Mutation trials on a computed minibinder for a PadR-family regulator

Target, the DNA-binding transcriptional regulator of the PadR family from Actinomycetes: MARRGGVLELAVLGLLHEAPMHGYELRKRLNARFGWGRALSYGSLYPCLKSLLARDCVREDSSADDTDRTSAGNTARRRARIVYRLTPAGEQLLTELLAEGGPSAWDDDNFGVRLAFFARTDATVRLRILEGRRRRLEERLDRTRAQLHRTQERLDTYALELQRHGVESVEREVHWLSDLIASERVGHPAAADQPEDQRPEDQHPRERHPEEH

Starting binder, the first reference: DFDFANMSPDEQLDFFQDMLAMMPGAAEAFAAIEAGDEGALTGEFLEDLVENFGEEEYEDLREFENEDDLSPELRRKIRRFLRKVSRLRRRYLQ

Backbone model:
Amino acid sequence: MARRGGVLELAVLGLLHEAPMHGYELRKRLNARFGWGRALSYGSLYPCLKSLLARDCVREDSSADDTDRTSAGNTARRRARIVYRLTPAGEQLLTELLAEGGPSAWDDDNFGVRLAFFARTDATVRLRILEGRRRRLEERLDRTRAQLHRTQERLDTYALELQRHGVESVEREVHWLSDLIASERVGHPAAADQPEDQRPEDQHPRERHPEEH
Amino acid sequence: DFDFANMSPDEQLDFFQDMLAMMPGAAEAFAAIEAGDEGALTGEFLEDLVENFGEEEYEDLREFENEDDLSPELRRKIRRFLRKVSRLRRRYLQ
Repeated sequence: MARRGGVLELAVLGLLHEAPMHGYELRKRLNARFGWGRALSYGSLYPCLKSLLARDCVREDSSADDTDRTSAGNTARRRARIVYRLTPAGEQLLTELLAEGGPSAWDDDNFGVRLAFFARTDATVRLRILEGRRRRLEERLDRTRAQLHRTQERLDTYALELQRHGVESVEREVHWLSDLIASERVGHPAAADQPEDQRPEDQHPRERHPEEH
Repeated sequence: DFDFANMSPDEQLDFFQDMLAMMPGAAEAFAAIEAGDEGALTGEFLEDLVENFGEEEYEDLREFENEDDLSPELRRKIRRFLRKVSRLRRRYLQ
């Protein structure tokens, strides 16, 4: 299953929505913006683009820079300027993908890309994604704390520091997500009324909607 | 992701050439090298190719060259292409 292929599709559509661009620039921006664990290859990017072209979600335009075709030497420049552009069908697909707020949106591989497009994502969907991500990390935190507890007396000083650093890193990210969720709920009260995170609110005596904003 | 096992050698070559078209000048350079017309790789075109075909592009195509189920003929063509572009790049940069 090509899970990176699905998130790559969203990333490509999102970048092409911002501007048409050559394939080399698209690859460069994808790598710079989305911190893939491994640099995105043309071998990974082209199948994604080929699929989008076949579905008429993206089209190819020739650039004006490749118009000099006076000789065999000059002919070699004809394909250097292919520009990829989003079509109306591609705009619709992007809208549909950004509206999805299920578990795939907060996977380790996908969350960064979804966060990068939050300015274009509905507030209800943003909150659902943030809450799902926090739950996933809270589960990870519980497991890593339990592991540290089981092994800490057997670890040397440096191994212990490494494991403690790992726990603290997840703790910081959970805290960051909690702050972001609180900010979203203050700024978008209608989105905060969604049922996904009902259990903590049902069991707390306090209101989840601060009065500021 | 590729499924070269379900592609003929000609389909694999077409796929590779279309992928190269994403890189400035690379598809044209590949075609010229295969036709024995390296003389067409001159001047402004060579400058564009050298500027836009660096170490990352080289490594990317090296990984493609090593894909399973790639026809031996295409693998040989890719190896030849990479060798000649690398030589042209070194000569230009000196």

Every structure and every outcome below was computed; the verdicts reflect how good an interface was predicted to be, and no experiment stands behind them.

1. The first trial placed tryptophan in place of Met19. This binder residue sat on helix 1, where its flexible, apolar side chain lay against Tyr42 and Tyr46 of the target. The mutation was predicted to be deleterious, and the reference kept Met19. Trp19 still packed on the target's Tyr46 but no longer on Tyr42, and the binder shifted in its modelled pose. Contacts elsewhere went too: Phe15 with Pro47, Asp48 with Arg81, and Asp60 with Ser41. The likely reason is size, since the bulky indole probably did not fit the space that methionine had filled.

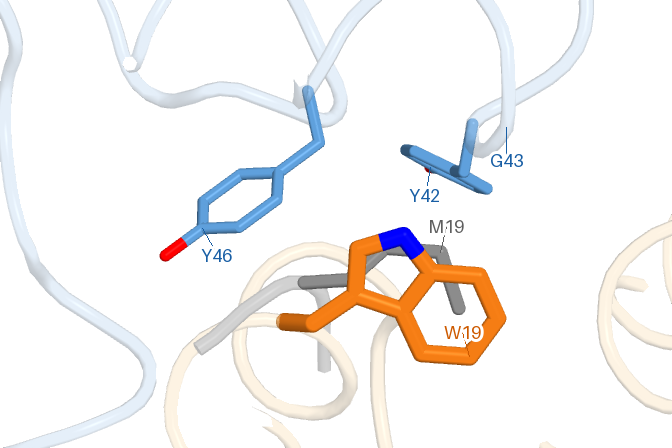
Tryptophan in place of Met19, with the old side chain in gray, the new one in orange and the target's Tyr42, Gly43 and Tyr46 in blue. Throughout, dashed lines are the polar contacts of just the one model drawn; the text counts only contacts that most of the models share.

2. Next came glutamine in place of Glu56, on the binder's helix 4. The glutamate had only a marginal contact with the target's Arg27. Its loss was predicted to be neutral, and the reference was unchanged. Gln56 lay against Ala39 of the target, while the salt bridge between the binder's Asp48 and the target's Arg81 disappeared. Because Glu56 had contributed so little contact here, removing its charge probably cost little.

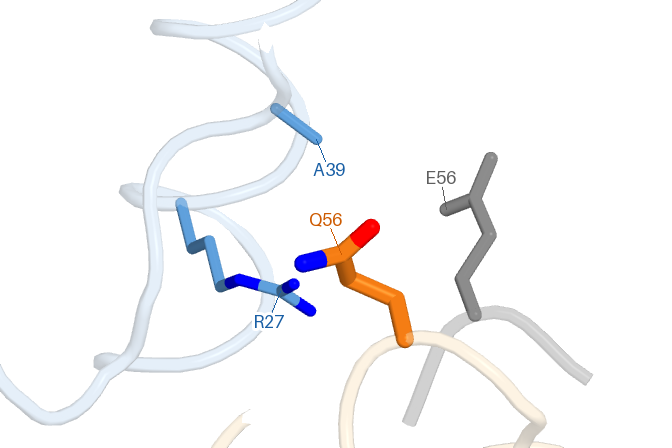
Glutamine in place of Glu56, with the target's Arg27 and Ala39.

3. Three mutations were made together: leucine in place of Met19, arginine in place of Ala21 and lysine in place of Gly25. Met19 packed on the target's Tyr42 and Tyr46. Ala21, also on helix 1, was at the margin of Arg79 and Ile82, and Gly25, in the loop that follows, was at the margin of Ala80. The set was predicted to be deleterious and was not carried forward. The model did not settle on a reliable placement, so the new contacts cannot be read. One possible factor is charge: two positive side chains were added near a part of the target that already carries arginines. The trial cannot say which mutation mattered most.

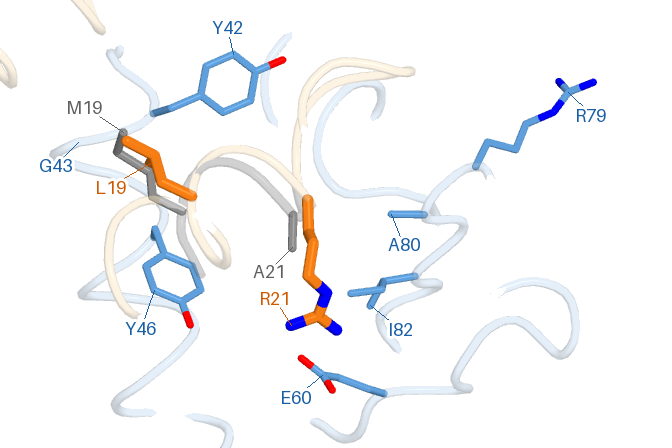
Leucine in place of Met19 and arginine in place of Ala21, with target residues including Tyr42, Tyr46, Arg79 and Ile82.

4. This trial combined tyrosine in place of Met22, alanine in place of Glu28 and methionine in place of Glu56. Met22, on helix 1, packed among the target's Gly23, Tyr42, Leu45, Tyr46 and Leu49, and its backbone was hydrogen-bonded to that of Tyr24. Glu28, on helix 2, lay against Ala76 and Arg79, and Glu56 was near Arg27. Together the mutations were predicted to be strongly deleterious, and the reference stayed as it was. Again no trustworthy pose emerged. A larger side chain with a polar hydroxyl may have suited the apolar surroundings of position 22 poorly, but the losses at Glu28 and Glu56 cannot be separated from it.

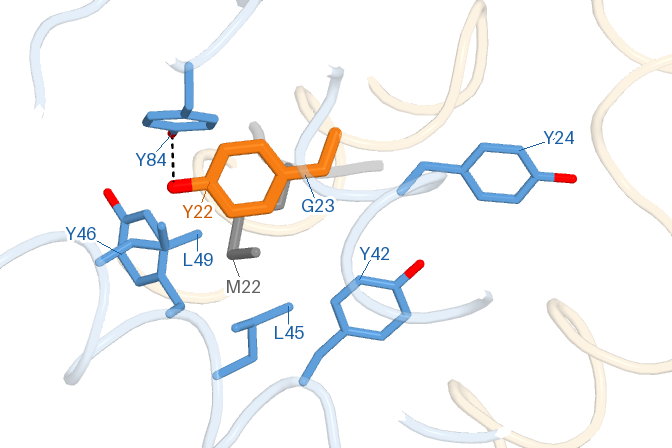
Tyrosine in place of Met22, with the target's Gly23, Tyr24, Tyr42, Leu45, Tyr46, Leu49 and Tyr84.

5. Glycine in place of Asp18 was tried with isoleucine in place of Phe45. Asp18, on helix 1, packed on the target's Tyr46 and formed a salt bridge with Arg79; Phe45, on helix 3, packed on Arg77. The pair was predicted to be beneficial, and both mutations entered the reference. Yet the visible contacts shrank: Gly18 only grazed Tyr46, and Ile45 had no lasting contact with the target. The contacts therefore do not explain the gain, nor do they show which mutation brought it.

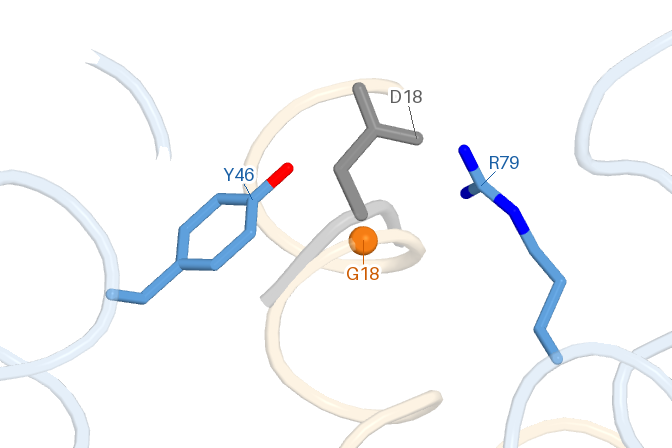
Glycine in place of Asp18, with the target's Tyr46 and Arg79.

6. With Gly18 and Ile45 in the reference, leucine in place of Met19 was joined by asparagine in place of Met23. Met19 packed on the target's Tyr42 and Tyr46, and Met23, in the loop after helix 1, packed on Tyr42. This combination was predicted to be deleterious and was dropped. Leu19 kept both tyrosine contacts, Asn23 added a hydrogen bond to Tyr42 while still packing on it, and the binder's Asp14 gained a salt bridge with Arg79. The contact list thus gives no clear cause; a polar side chain replacing an apolar one against Tyr42 is one possibility.

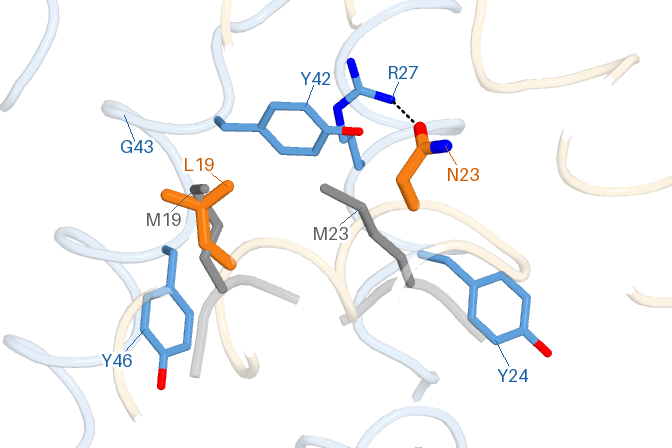
Leucine in place of Met19 and asparagine in place of Met23, with the target's Tyr24, Arg27, Tyr42, Gly43 and Tyr46.

7. A single mutation followed: phenylalanine in place of Asn52, on helix 3. The asparagine had no steady contact with the target. The change was predicted to be beneficial, and Phe52 joined the reference. The new side chain packed on the target's Tyr24, so the gain plausibly came from an apolar, aromatic surface meeting another aromatic ring where there had been no contact.

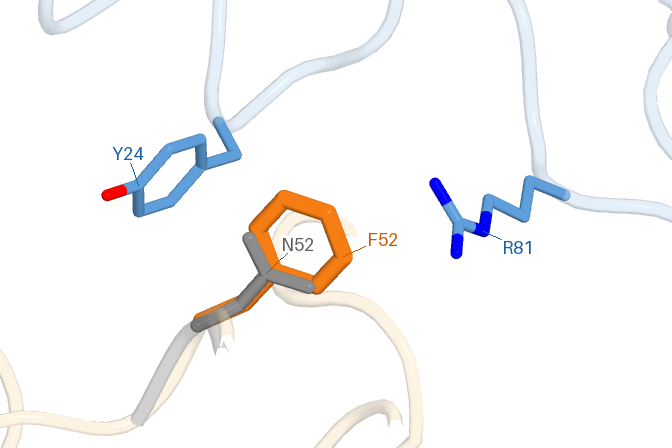
Phenylalanine in place of Asn52, with the target's Tyr24 and Arg81.

8. Position 45 was revisited with tyrosine in place of Ile45. The isoleucine made no steady contact with the target. The mutation was predicted to be neutral, leaving the reference with Ile45. Tyr45 did reach the target, packing on Arg79, but this extra contact brought no predicted gain. It may lie too far toward the edge to count for much.

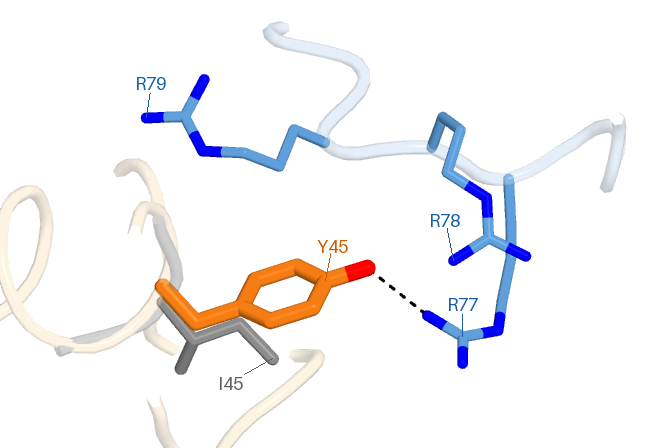
Tyrosine in place of Ile45, with the target's Arg77, Arg78 and Arg79.

9. Leucine in place of Phe2 was paired with tyrosine in place of Phe15. Phe2, in the binder's N-terminal loop, packed on the target's Gly43 and Pro47; Phe15, on helix 1, packed on Tyr46 and Pro47. Together they were predicted to be neutral, and neither was kept. Leu2 had only a slight contact with Pro47, whereas Tyr15 still packed on Tyr46 and exchanged Pro47 for Lys50. Both replacements kept a largely apolar character, which may be why the pair was tolerated.

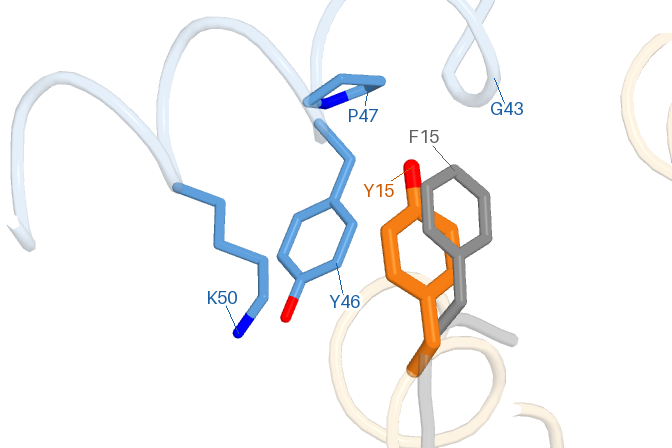
Tyrosine in place of Phe15, with the target's Gly43, Tyr46, Pro47 and Lys50.

10. Proline in place of Glu47 changed a helix 3 residue that had no steady contact with the target. It was predicted to be neutral, and Glu47 stayed in the reference. Pro47 of the binder made no steady contact either, which fits the lack of effect. Proline often disturbs helices, but no such penalty showed in this prediction.

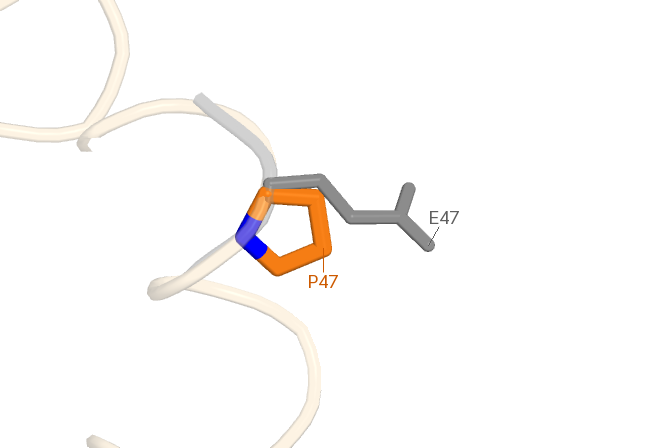
Proline in place of the binder's Glu47, with no target residue close enough to be drawn.

11. Aspartate in place of Glu57 shortened an acidic side chain on helix 4. Glu57 formed a salt bridge with the target's Arg27 and packed on Tyr42. The mutation was predicted to be deleterious, and the reference kept the glutamate. Asp57 retained both contacts, but the neighboring Asp60 lost its salt bridge with Arg27, its hydrogen bond to the backbone of Tyr42 and its packing on Tyr42, gaining only a hydrogen bond to Ser41. The charge was unchanged, so the shorter reach of aspartate probably unsettled this acidic cluster.

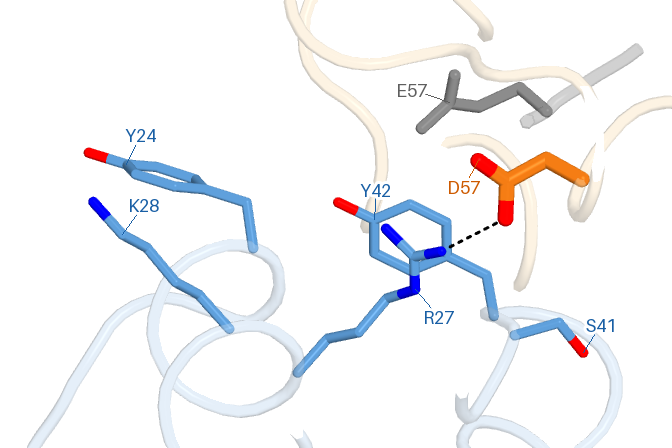
Aspartate in place of Glu57, with the target's Tyr24, Arg27, Lys28, Ser41 and Tyr42.

12. Three mutations came together: tyrosine in place of Phe2, leucine in place of Met22 and glutamine in place of Asp37. Phe2 packed on the target's Gly43 and Pro47. Met22 packed on Gly23, Tyr42, Leu45, Tyr46 and Leu49, with its backbone bonded to that of Tyr24, and Asp37, in a loop, had no steady contact. The set was predicted to be beneficial, and all three were carried forward. Tyr2 kept its contacts, Gln37 remained without any, and Leu22 kept all of its own while adding Tyr84. Elsewhere, Met19 gained Gly43, Phe52 gained His22, and Glu57 gained a hydrogen bond to Tyr42. The compact, apolar leucine may suit its pocket well, though the trial does not isolate it.

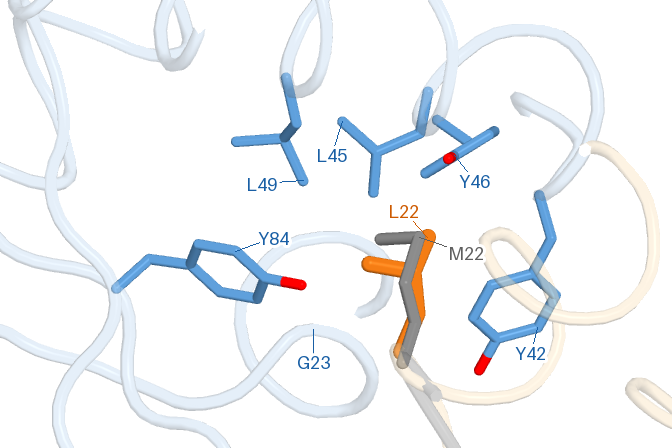
Leucine in place of Met22, with the target's Gly23, Tyr42, Leu45, Tyr46, Leu49 and Tyr84.

13. Aspartate in place of Glu44 was tried alone. Glu44, on helix 3, packed on the target's Arg77 and formed a salt bridge with it. The mutation was predicted to be neutral, so Glu44 remained. Asp44 still packed on Arg77, but a hydrogen bond to the backbone of Arg78 replaced the salt bridge. Keeping a negative charge beside the target's arginines probably made the exchange tolerable.

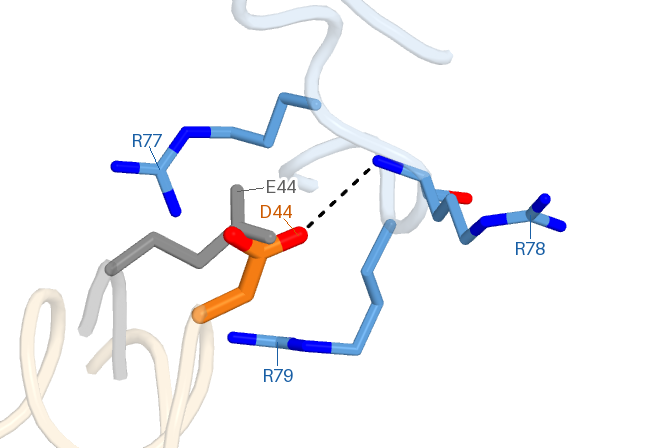
Aspartate in place of Glu44, with the target's Arg77, Arg78 and Arg79.

14. Tyrosine in place of Leu22 was combined with lysine in place of Glu44. Leu22 filled the apolar site formed by the target's Gly23, Tyr42, Leu45, Tyr46, Leu49 and Tyr84, and its backbone was bonded to that of Tyr24; Glu44 held its salt bridge with Arg77. The pair was predicted to be strongly deleterious and was rejected. The pose shifted. Tyr22 gained a hydrogen bond to Tyr84 but lost Gly23, Leu45 and the backbone bond to Tyr24, while Lys44 lay near Arg77 and Arg81. Phe52 also lost His22, and Glu57 lost Tyr24, despite new contacts from Glu28 to Ala76 and Glu56 to Lys28. Repulsion between like charges at position 44 is a likely contributor, alongside the poorer fit at position 22.

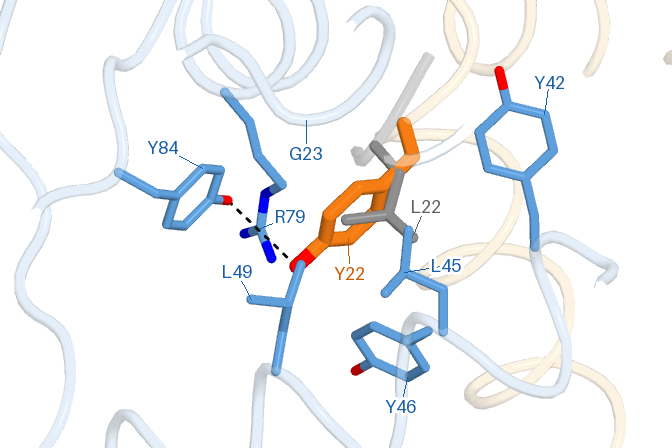
Tyrosine in place of Leu22, with target residues including Gly23, Tyr42, Leu45, Tyr46, Leu49 and Tyr84.

15. Lysine in place of Gln17, on helix 1, was paired with glutamate in place of the binder's Gly43, in a loop. Neither original residue had a steady contact with the target. The pair was predicted to be neutral, and the reference did not change. The new residues made no steady contact themselves. Other binder residues shifted partners: Glu28 gained a salt bridge with Arg79 and Glu51 one with Arg81, while Leu22 lost its packing on the target's Gly23. The mutated positions probably lie too far from the target to matter much.

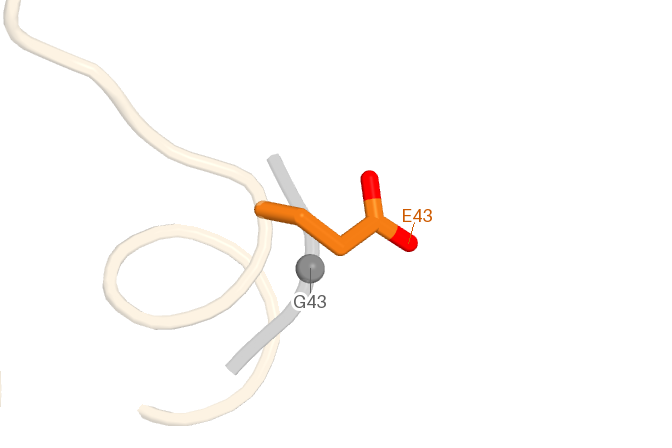
Glutamate in place of the binder's Gly43, with no target residue close enough to be drawn.

16. Glutamate in place of the binder's Gly43 returned, now with aspartate in place of Glu44. Gly43 had no steady contact, and Glu44 packed on and salt-bridged the target's Arg77. This pair too was predicted to be neutral and was not adopted. Glu43 stayed clear of the target. Asp44 moved to Arg79, packing on it and forming hydrogen bonds through both its side chain and its backbone. Glu28 gained a salt bridge with Arg79, Glu47 one with Arg78, and Ile45 packed on Arg79. These gains around the arginines perhaps only offset the lost bridge to Arg77.

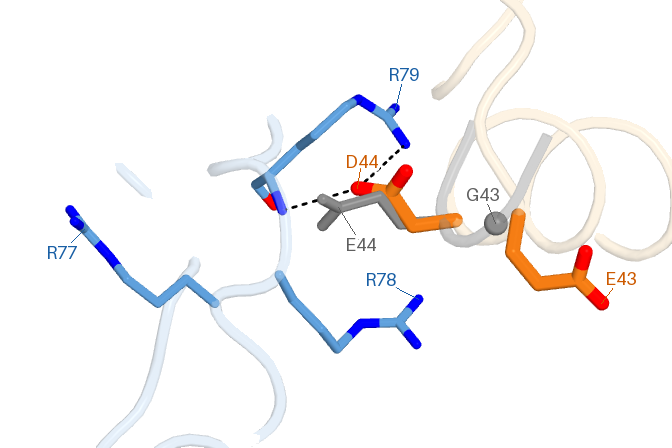
Aspartate in place of Glu44 and glutamate in place of the binder's Gly43, with the target's Arg77, Arg78 and Arg79.

17. The last trial joined phenylalanine in place of Tyr2, alanine in place of Glu28 and alanine in place of Phe52. Tyr2 packed on the target's Gly43 and Pro47, Glu28 had a marginal contact with Ala80, and Phe52 packed on His22, Tyr24 and Arg81. The set was predicted to be strongly deleterious, and the reference stood. Phe2 lost Pro47, Ala28 only skimmed Ala76, and Ala52 kept Tyr24 but lost His22 and Arg81. Glu57 also lost its packing on Tyr24 and its hydrogen bond to Tyr42, although Pro24 of the binder gained Tyr24. Loss of the large aromatic side chain at position 52 is a plausible contributor, but the three effects were not separated.

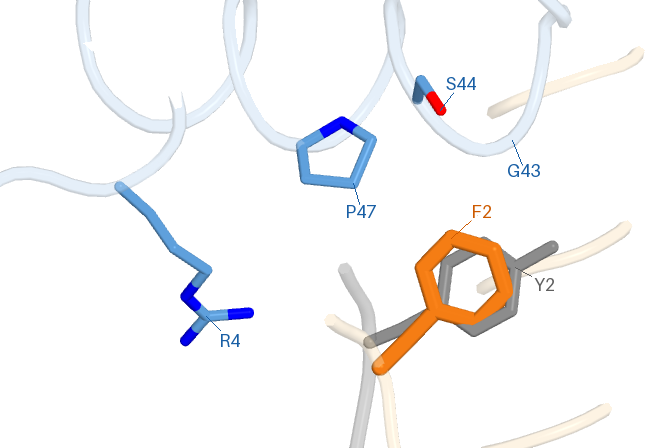
Phenylalanine in place of Tyr2, with the target's Arg4, Gly43, Ser44 and Pro47.

The overall best design was therefore the reference set in trial 12, carrying Tyr2, Gly18, Leu22, Gln37, Ile45 and Phe52. It was predicted to be far better than the starting binder, with a confidently modelled interface.

Final binder: DYDFANMSPDEQLDFFQGMLALMPGAAEAFAAIEAGQEGALTGEILEDLVEFFGEEEYEDLREFENEDDLSPELRRKIRRFLRKVSRLRRRYLQ

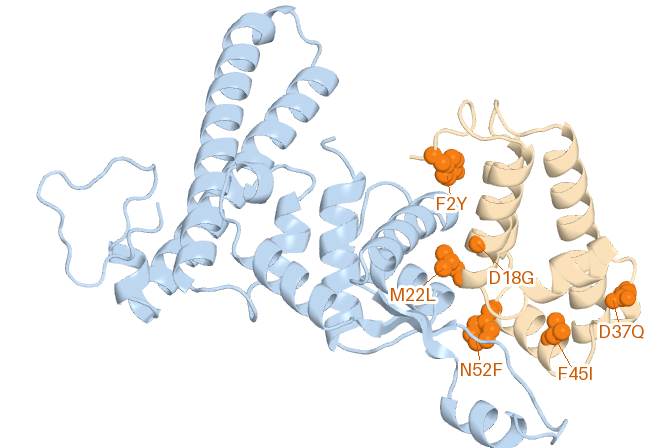
The whole final complex, with the target in pale blue, the binder in pale orange and the side chains that differ from the start as orange spheres.

What this target wants from a binder, as far as the predictions go, is an apolar helix 1 flanked by acidic side chains. At the center, position 22 favors a compact apolar residue, leucine or methionine, among the target's Gly23, Tyr42, Leu45, Tyr46 and Leu49. Both sets that put tyrosine there fared much worse, though never with tyrosine alone. Position 19 favors methionine against Tyr42 and Tyr46: tryptophan did worse by itself, and leucine did worse in company. Positions 2 and 15 favor apolar or aromatic side chains near Pro47, with some freedom of choice.

On helix 3, the predictions favor phenylalanine at position 52, where it meets Tyr24 and, in the final model, His22 and Arg81. Position 44 should stay acidic beside the target's arginines; glutamate and aspartate were about equal, while lysine appeared in a strongly deleterious pair. On helix 4, glutamate at position 57 is favored over aspartate, working with Asp60 around Arg27 and Tyr42. Asp48 and Glu63, which were never mutated, make salt bridges with Arg81 and Arg38 in the final model.

The predictions advise against added positive charge near the target's arginines, bulk or polarity in the pocket at position 22, and loss of the aromatic ring at position 52. They also caution against counting contacts: glycine at 18 with isoleucine at 45 gave up contacts and still ranked better, while tyrosine at 45 gained one to no benefit. Positions far from the target, such as 43 and 47, tolerated change.